The target is a uracil-DNA glycosylase-like domain-containing protein.

Target sequence: MARPRLIRLLEEVRACRLCEDVLPLGPRPVIRAARSARILIIGQAPGTRVHATGIPWNDPSGDRLREWLAMDAETFYDERRIAIMPMGLCYPGRGRSGDLPPRPECAPTWHERVRAELPALRLTLLIGQYAQRYYLAPSGAWRGSLTENVRHYAAVLPGYFPLPHPSPRNRLWLRQRPWFEAEVVPALREAVREALSAAPSA

Starting nanobody, numbered sequentially along the chain: QVQLQESGGGLVQPGGSLRLSCAASGFTFSKYWMSWVRQAPGEGREWVSSISSSRGRTYYADSVKGRFTIARDNVKNTLYLLMDSLKSDDTAVYYCARSNPGGGPPSWGQGTQVTVSS

The two are predicted to dock like this:
């Protein structure tokens, strides 16, 4: 009996050792997906807590993200509705003021193959500049900065929704830009509701 | 074979109005977000307006808010852009675009020229 293609692909992803020589805690790819998923969440890379538990967004940044989405944990972790695939699937190591950038090899190796197995997607969240550059630059939709992408989110709807990182370290960015909470978050919640809607008819 | 055919462009004076149409075929029109994008000579493409599939929610670039109205007719499989109070800065080729639900590049029409000149 043939196993579903996505299941076999996720086994390949989880067995990846491409960056083994440079990953300080070794490879541990973090990914969740099912063919029925309507939303794909693309963040930067797992932190140390996510590396240790294997549970994506199980940290204060995840709490803020779920608040922005108006989404409870049951829905957020239901892979039949929400797929999660970071730009770097493994913890990249520590830099000067936080974690290193995602490994640049990772998304080109896996992202296209995984997305090809997700035919039900309606919305892809692009959290942070690495996801935004990777997905928006090839089509010319990259606006020069994360702030400009987020400010003009409507231009890439419904396929993408660019977001700042929900980290507590990003509080100054959020405080300086009240339009994000006032205008962008309500639009994000509407895009999420539409993407998860069972059957709007025409 | 997604097909999008724009029409209704032309020469108008500043302050004038035009209605652009985009006839769509080769896909289930009512299930897709649709957009208008424009390109002035020597510039990149500029998003103008979008309309959602399910609830008809509309979105506009700041440069056209209050002057342009996007609409769709899911029976005729046609997208519209009503352009009022036209300015010389609105001179461009206007393209109809169908969203790609999984992300990636939209499907485009061939465009229709709008020229606003006195």
């Amino acid at each position: 009996m043939a196993r579903p293609r996505l299941i076999r692909l996720l086994e390949e992803v989880r067995a990846c050792r491409l960056c083994e020589d440079v990953l300080p805690l070794g490879p541990r790819p973090v990914i969740r997906a099912a063919r029925s998923a309507r939303i794909l969440i693309i963040g930067q890379a797992p932190g140390t807590r996510v590396h240790a538990t294997g549970i994506p967004w199980n940290d204060p940044s995840g709490d803020r993200l779920r608040e922005w989405l108006a989404m409870d944990a049951e829905t957020f972790y239901d892979e039949r509705r929400i797929a999660i695939m970071p730009m770097g699937l493994c913890y990249p190591g520590r830099g000067r003021s936080g974690d290193l950038p995602p490994r640049p090899e990772c998304a080109p190796t896996w992202h296209e193959r995984v997305r090809a197995e997700l035919p039900a997607l309606r919305l892809t969240l692009l959290i942070g500049q690495y996801a935004q550059r990777y997905y928006l630059a090839p089509s010319g939709a990259w606006r020069g900065s994360l702030t400009e992408n987020v400010r003009h989110y409507a231009a890439v709807l419904p396929g993408y929704f660019p977001l700042p990182h929900p980290s507590p370290r990003n509080r100054l960015w959020l405080r300086q830009r009240p339009w994000f909470e006032a205008e962008v978050v309500p639009a994000l919640r509407e895009a999420v509701r539409e993407a998860l809607s069972a059957a709007p008819s025409a | 074979q997604v097909q999008l055919q724009e029409s209704g462009g032309g020469l108008v004076q500043p302050g004038g109005s035009l209605r652009l149409s985009c006839a769509a075929s080769g896909f289930t029109f009512s299930k897709y977000w649709m957009s208008w994008v424009r390109q002035a000579p020597g510039e990149g493409r500029e998003w103008v307006s979008s309309i959602s599939s399910s609830r008809g929610r509309t979105y506009y670039a700041d440069s056209v808010k209050g002057r342009f109205t996007i609409a769709r007719d899911n029976v005729k499989n046609t997208l519209y852009l009503l352009m009022d109070s036209l300015k010389s800065d609105d001179t461009a080729v206007y393209y109809c675009a169908r969203s790609n639900p999984g992300g990636g590049p939209p499907s485009w029409g061939q465009g229709t020229q709008v020229t606003v000149s006195s």

All structures and effects on binding here are a prediction model's best guesses, not measurements.

## Step 1: S54Y

The binder's S54, in CDR2, hydrogen-bonds to target E194. What does a bulky tyrosine do here?

The swap is predicted to be harmless, with no real gain, so the starting design stays. Y54 rests against E194, and this packing may offset the lost hydrogen bond.

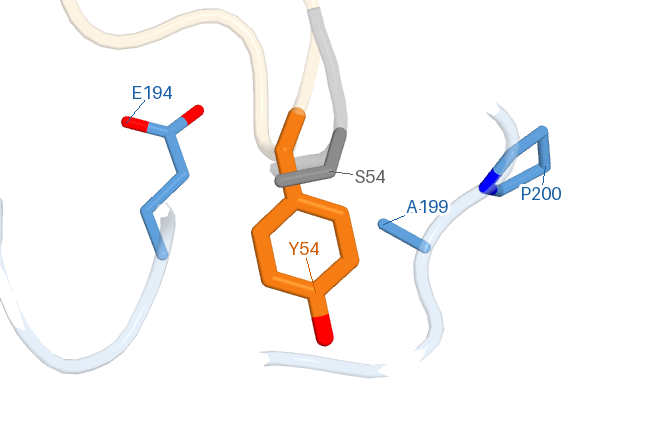
S54Y, with the old side chain in gray, the new one in orange and target E194, A199 and P200 in blue. In every panel, a dashed line is a polar contact in that particular model; the text counts only contacts that most of the models share.

## Step 2: R57H

Also in CDR2, R57 lies against E190 on a target helix. Can histidine fill that role?

Predicted affinity is lower, and arginine stays. H57 still meets E190, but a shorter, mostly neutral side chain is probably a poorer partner for a negative charge.

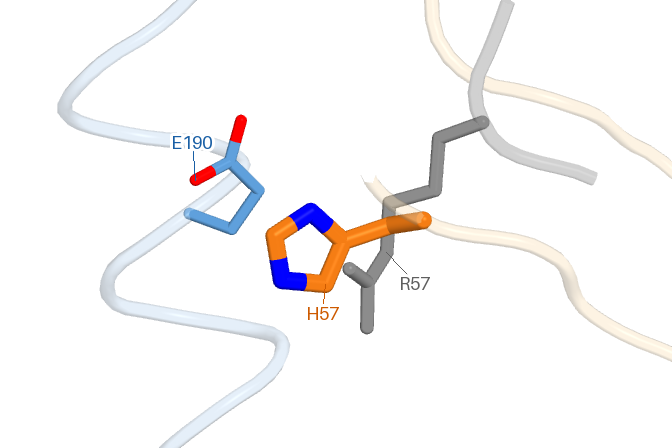
R57H beside target E190.

## Step 3: G103S

In CDR3, G103 grazes target R115, G159 and Y160. What follows from giving it serine's small side chain?

Predicted binding is about the same, and glycine stays. S103 finds no lasting partner, and binder G102 loses its backbone hydrogen bond to target R115. A new contact between binder Y32 and target A202 may compensate.

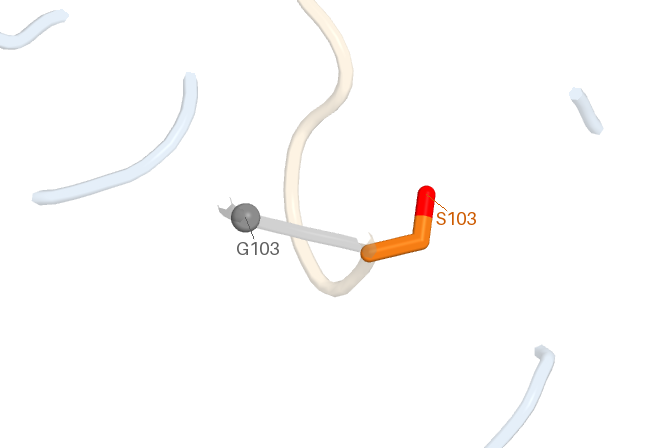
G103S, with the old binder overlaid on the new pose and no target residue near enough to draw.

## Step 4: Y59S

The ring of Y59, in CDR2, covers target A154 and L157. How does serine compare?

It is predicted to bind far more weakly and is dropped. The binder can no longer be placed reliably, suggesting that this nonpolar patch needs more cover than serine offers.

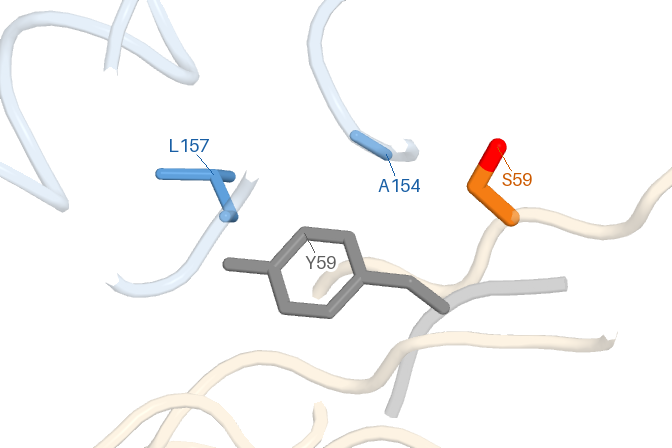
Y59S with target A154 and L157.

## Step 5: W33V

In CDR1, W33 sits against target L157, P158 and E194, and hydrogen-bonds to E194. Can valine, also hydrophobic, stand in?

The swap is predicted to be very harmful, so tryptophan stays. No dependable pose emerges, probably because valine cannot span the surface that the broad indole ring covers.

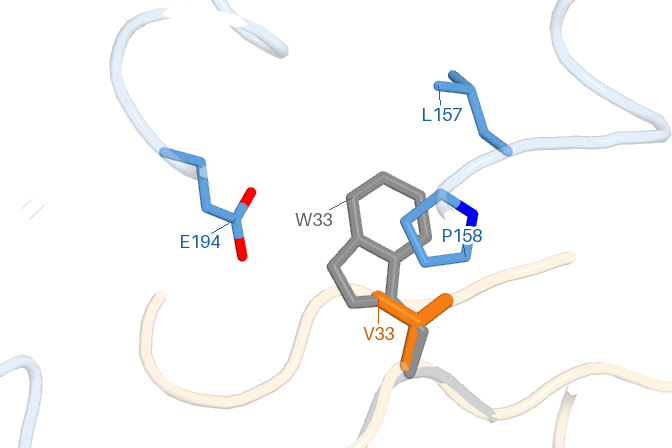
W33V overlaid on the earlier pose, with target L157, P158 and E194.

## Step 6: S54A

Alanine removes the hydroxyl from binder S54, which hydrogen-bonds to target E194. Does that matter?

Predicted affinity is essentially unchanged, and the starting design remains the best design so far. A54 only brushes E194, so, as with tyrosine, the hydrogen bond appears dispensable.

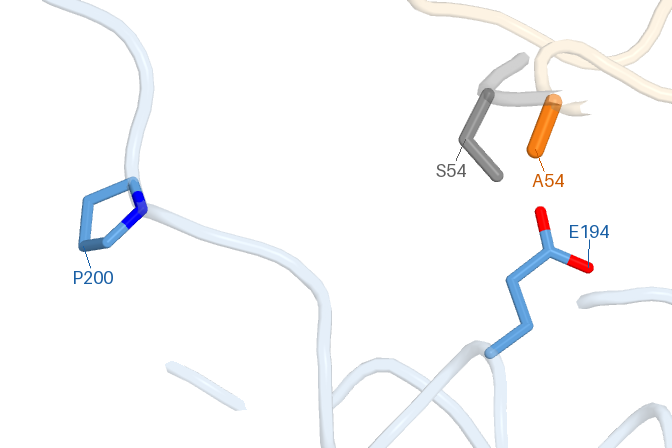
S54A near target E194 and P200.

## Step 7: S99L

S99, in CDR3, touches P158 in a target loop. What happens with the larger, nonpolar leucine?

The design is predicted to bind more tightly, and S99L is carried forward. L99 also contacts P158 and probably suits its nonpolar ring better. Elsewhere, binder R57 gains a salt bridge to target E190, while target E194 loses its packing with binder W33 and its hydrogen bond with binder S53.

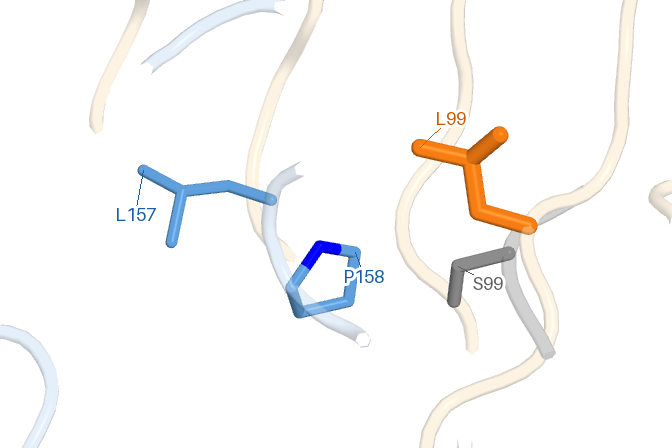
S99L with target L157 and P158.

## Step 8: N100K

Next along CDR3, N100 makes only glancing contact with target G159. Does a positively charged lysine change anything?

The swap is predicted to be helpful, making S99L+N100K the best design so far. K100 still hardly meets G159, but the backbone of binder G102 gains hydrogen bonds to target T124 and the backbone of target R122. The benefit seems indirect, perhaps through how the loop settles.

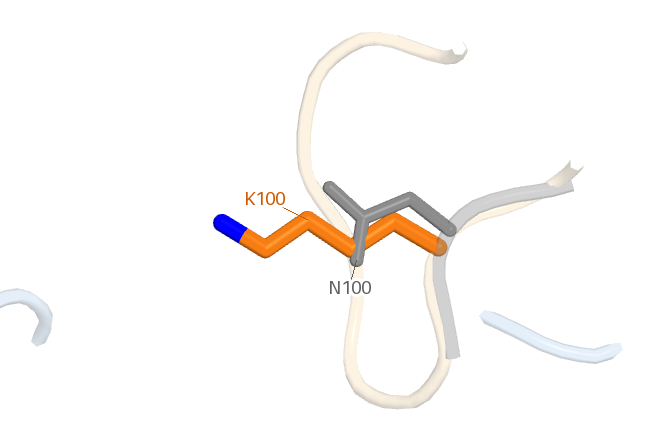
N100K, with no target residue close enough to show.

## Step 9: G102Y

In CDR3, G102 hydrogen-bonds through its backbone to target R115, R122 and T124. What if it carries an aromatic ring?

Predicted affinity is much lower, and the swap is dropped. Y102 keeps only the bond to R115. Binder G104 loses its hydrogen bond to target Y160, and binder R57 its salt bridges to target E190 and E194. The ring likely prevents the loop from seating closely.

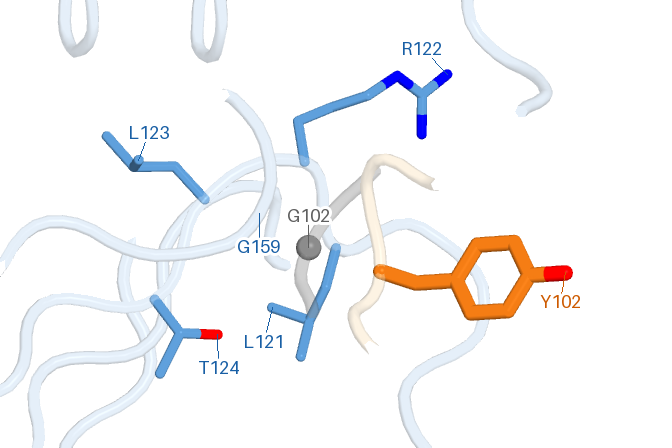
G102Y among target L121, R122, L123, T124 and G159.

## Step 10: W33V

With S99L+N100K in place, binder W33 rests on target L157 and P158. How does valine fare in this setting?

It is again predicted to weaken binding greatly and is discarded. The binder's placement becomes uncertain, so the CDR3 swaps apparently cannot make up for the missing ring.

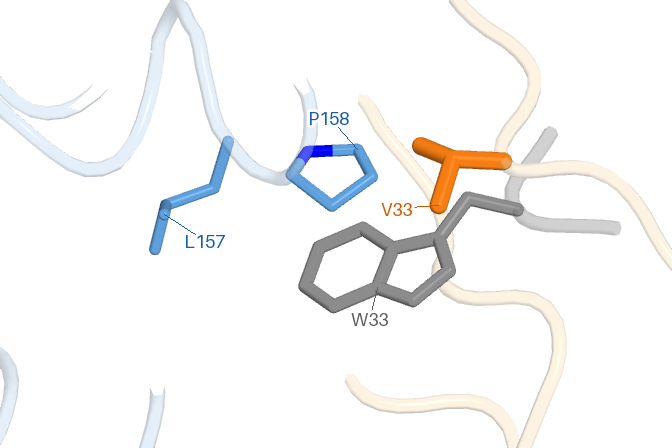
W33V beside target L157 and P158.

## Step 11: W33P

Could proline's compact ring replace binder W33 against target L157 and P158?

This variant is predicted to bind far more weakly, and W33 stays. No trustworthy pose is found. Like valine, proline offers much less surface, and it may also distort the backbone.

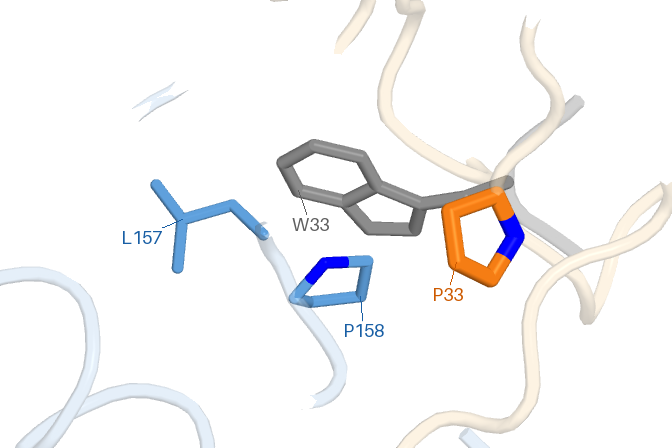
W33P beside target L157 and P158.

## Step 12: G103P

In the best design so far, binder G103 shares a backbone-to-backbone hydrogen bond with target G159. What does a rigid proline do?

It is predicted to be very harmful and is not kept. P103 only skims target R115, L121 and Y160, while binder G102 loses its bonds to target R115 and R122. Proline lacks a backbone NH and restricts bending, either of which could upset the loop.

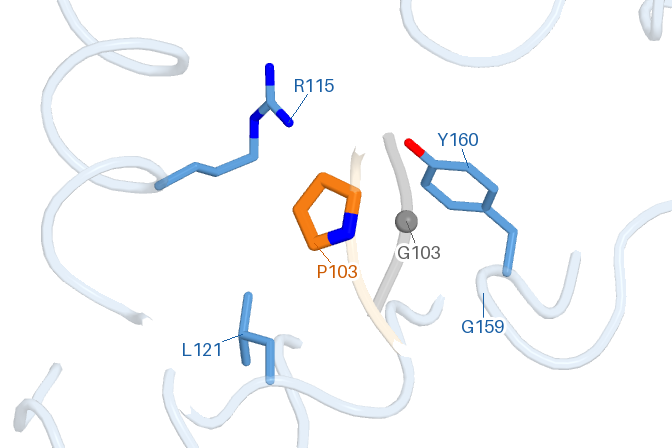
G103P with target R115, L121, G159 and Y160.

## Step 13: G102S

The backbone of binder G102 bonds to target R115, R122 and T124. Is there room for a side chain as small as serine's?

The swap is predicted to weaken binding, though less than tyrosine, and glycine stays. S102 holds only R115. Binder G104 loses its bond to target Y160, and binder R57 its salt bridge to target E194. Even a small side chain seems to disturb the fit.

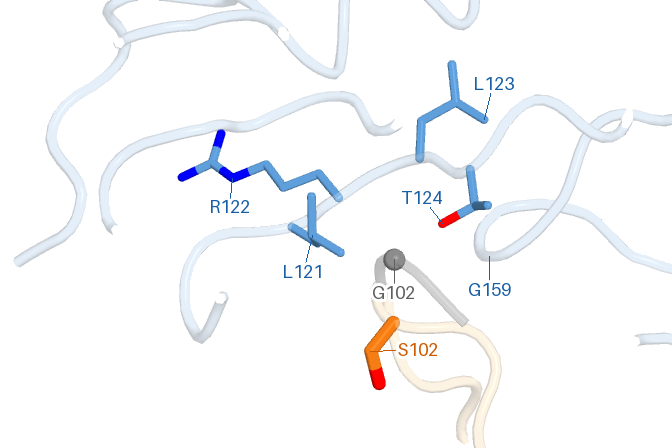
G102S among target L121, R122, L123, T124 and G159.

## Step 14: G103F

Binder G103 pairs its backbone with that of target G159. What comes of adding a large hydrophobic ring?

Predicted affinity is far lower, so the swap is set aside. F103 presses against target R115 and L121, but the G159 bond disappears, as do those from binder G102 to target R115 and T124. The added packing apparently cannot repay the lost backbone bonds.

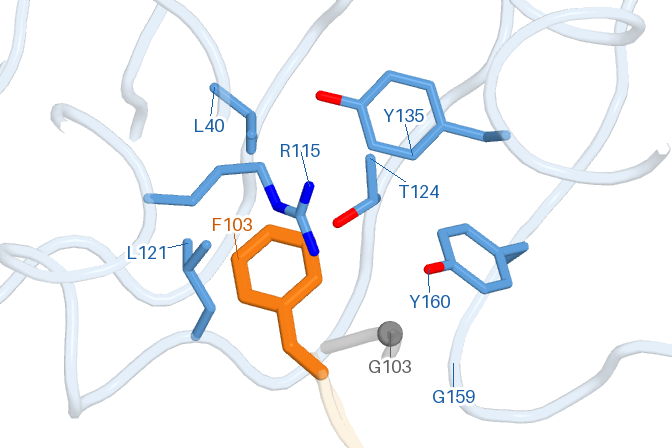
G103F with nearby target residues including R115, L121, T124 and G159.

## Step 15: G104D

Further along CDR3, the backbone of G104 hydrogen-bonds to target Y160. How does a negatively charged aspartate fare?

It is predicted to be harmful and is dropped. D104 has no stable contact with the target, and binder G102 loses its bond to target T124. The loop may need glycine's flexibility here.

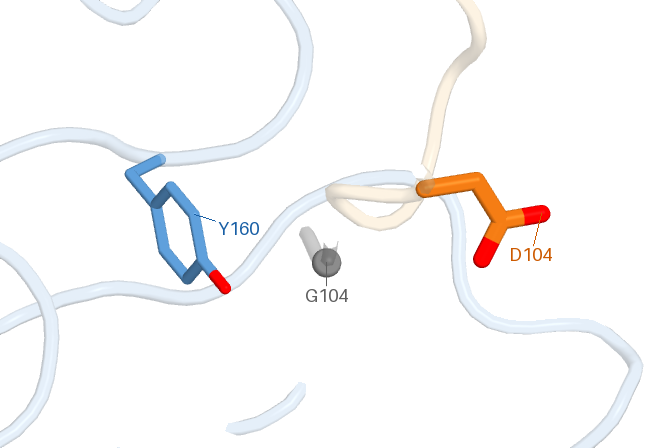
G104D near target Y160.

## Step 16: G104L

What about nonpolar leucine in place of binder G104, the hydrogen-bond partner of target Y160?

This design is also predicted to bind more weakly, and G104 stays. L104 finds no steady partner, and binder G102 trades its bond to target T124 for one to target L121. Since charged and nonpolar swaps fare alike, losing glycine is the likely cause.

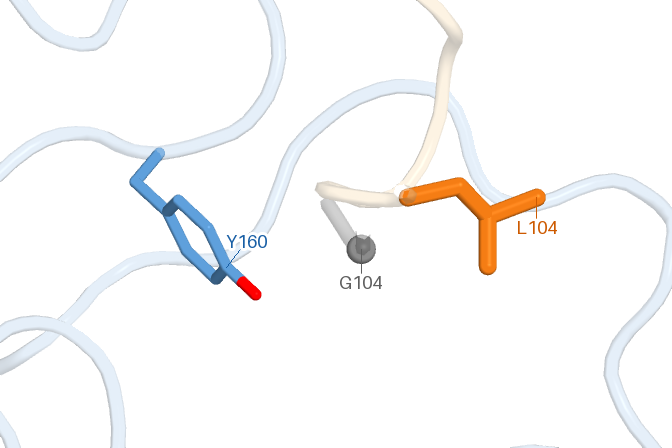
G104L near target Y160.

## Step 17: K100G

Binder K100 scarcely reaches target G159. What happens without its side chain?

The swap is predicted to weaken binding sharply, so lysine stays. G100 grazes G159 as before, but binder G102 loses its bond to target T124, binder G104 its bond to target Y160, and binder R57 its salt bridge to target E194. This again suggests that lysine supports the loop's shape.

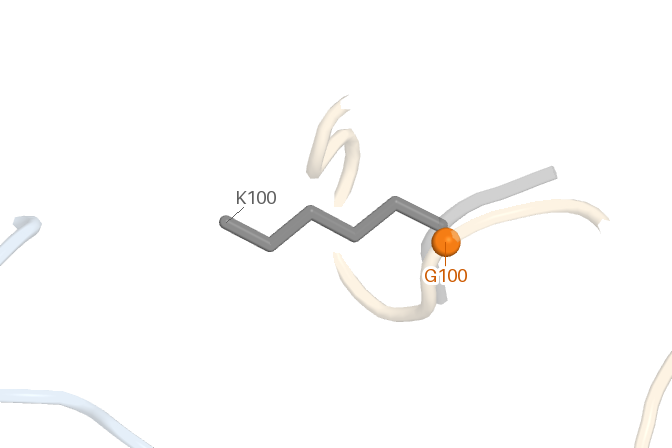
K100G, with no target residue within drawing range.

## Step 18: P101F

In CDR3, P101 lightly touches target L121 and R122. What does phenylalanine do in its place?

It is predicted to strengthen binding and is kept. F101 lies against target R122 and P158, while the backbone bonds of binder G102 and G104 persist. The ring probably adds packing without displacing the loop.

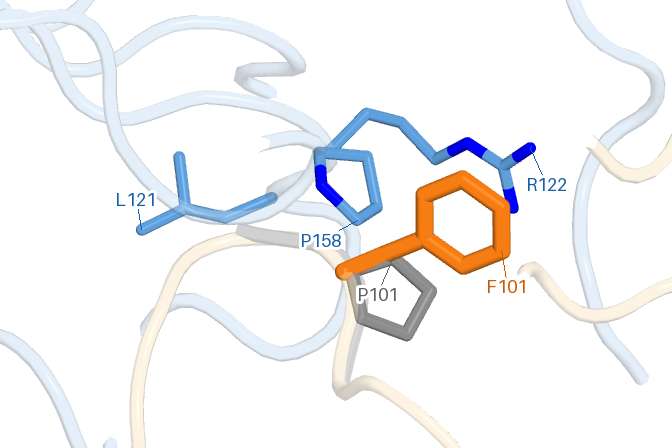
P101F with target L121, R122 and P158.

## What this target wants

The best design overall is S99L+N100K+P101F. It is predicted to bind far more tightly than the starting nanobody, with a confidently modelled interface.

Final sequence: QVQLQESGGGLVQPGGSLRLSCAASGFTFSKYWMSWVRQAPGEGREWVSSISSSRGRTYYADSVKGRFTIARDNVKNTLYLLMDSLKSDDTAVYYCARLKFGGGPPSWGQGTQVTVSS

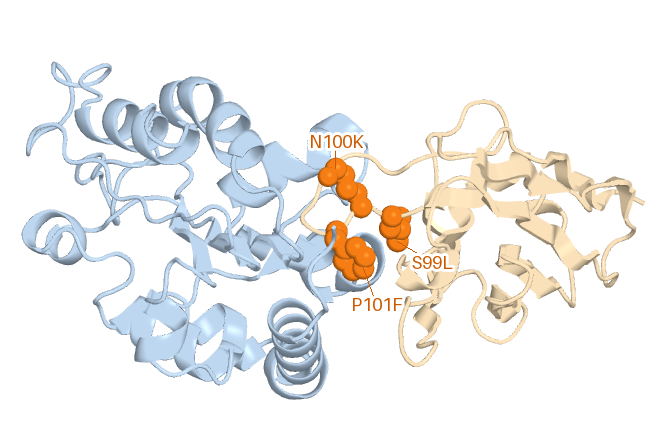
The final complex, with the target in pale blue, the binder in pale orange and the side chains of S99L+N100K+P101F as orange spheres.

The predictions favor large aromatic or nonpolar side chains over target A154, A155, L157 and P158. Binder W33, Y59, L99 and F101 provide this cover, along with the untested framework residue W47. Shrinking W33 or Y59 carries a large predicted cost.

Facing target E190 and E194, positive charge appears favored. Binder R55 and R57 form salt bridges with both in the final model, though only R57 is tested. Nearby, binder position 54 accepts serine, alanine or tyrosine.

In CDR3, the predictions favor lysine at 100, despite its minimal contact, and glycines at 102 to 104, which seem to let the backbone bond to target R115, R122, T124 and Y160. They argue against side chains at binder positions 102 and 104, and against proline or bulk at 103, where serine is tolerated in the starting design.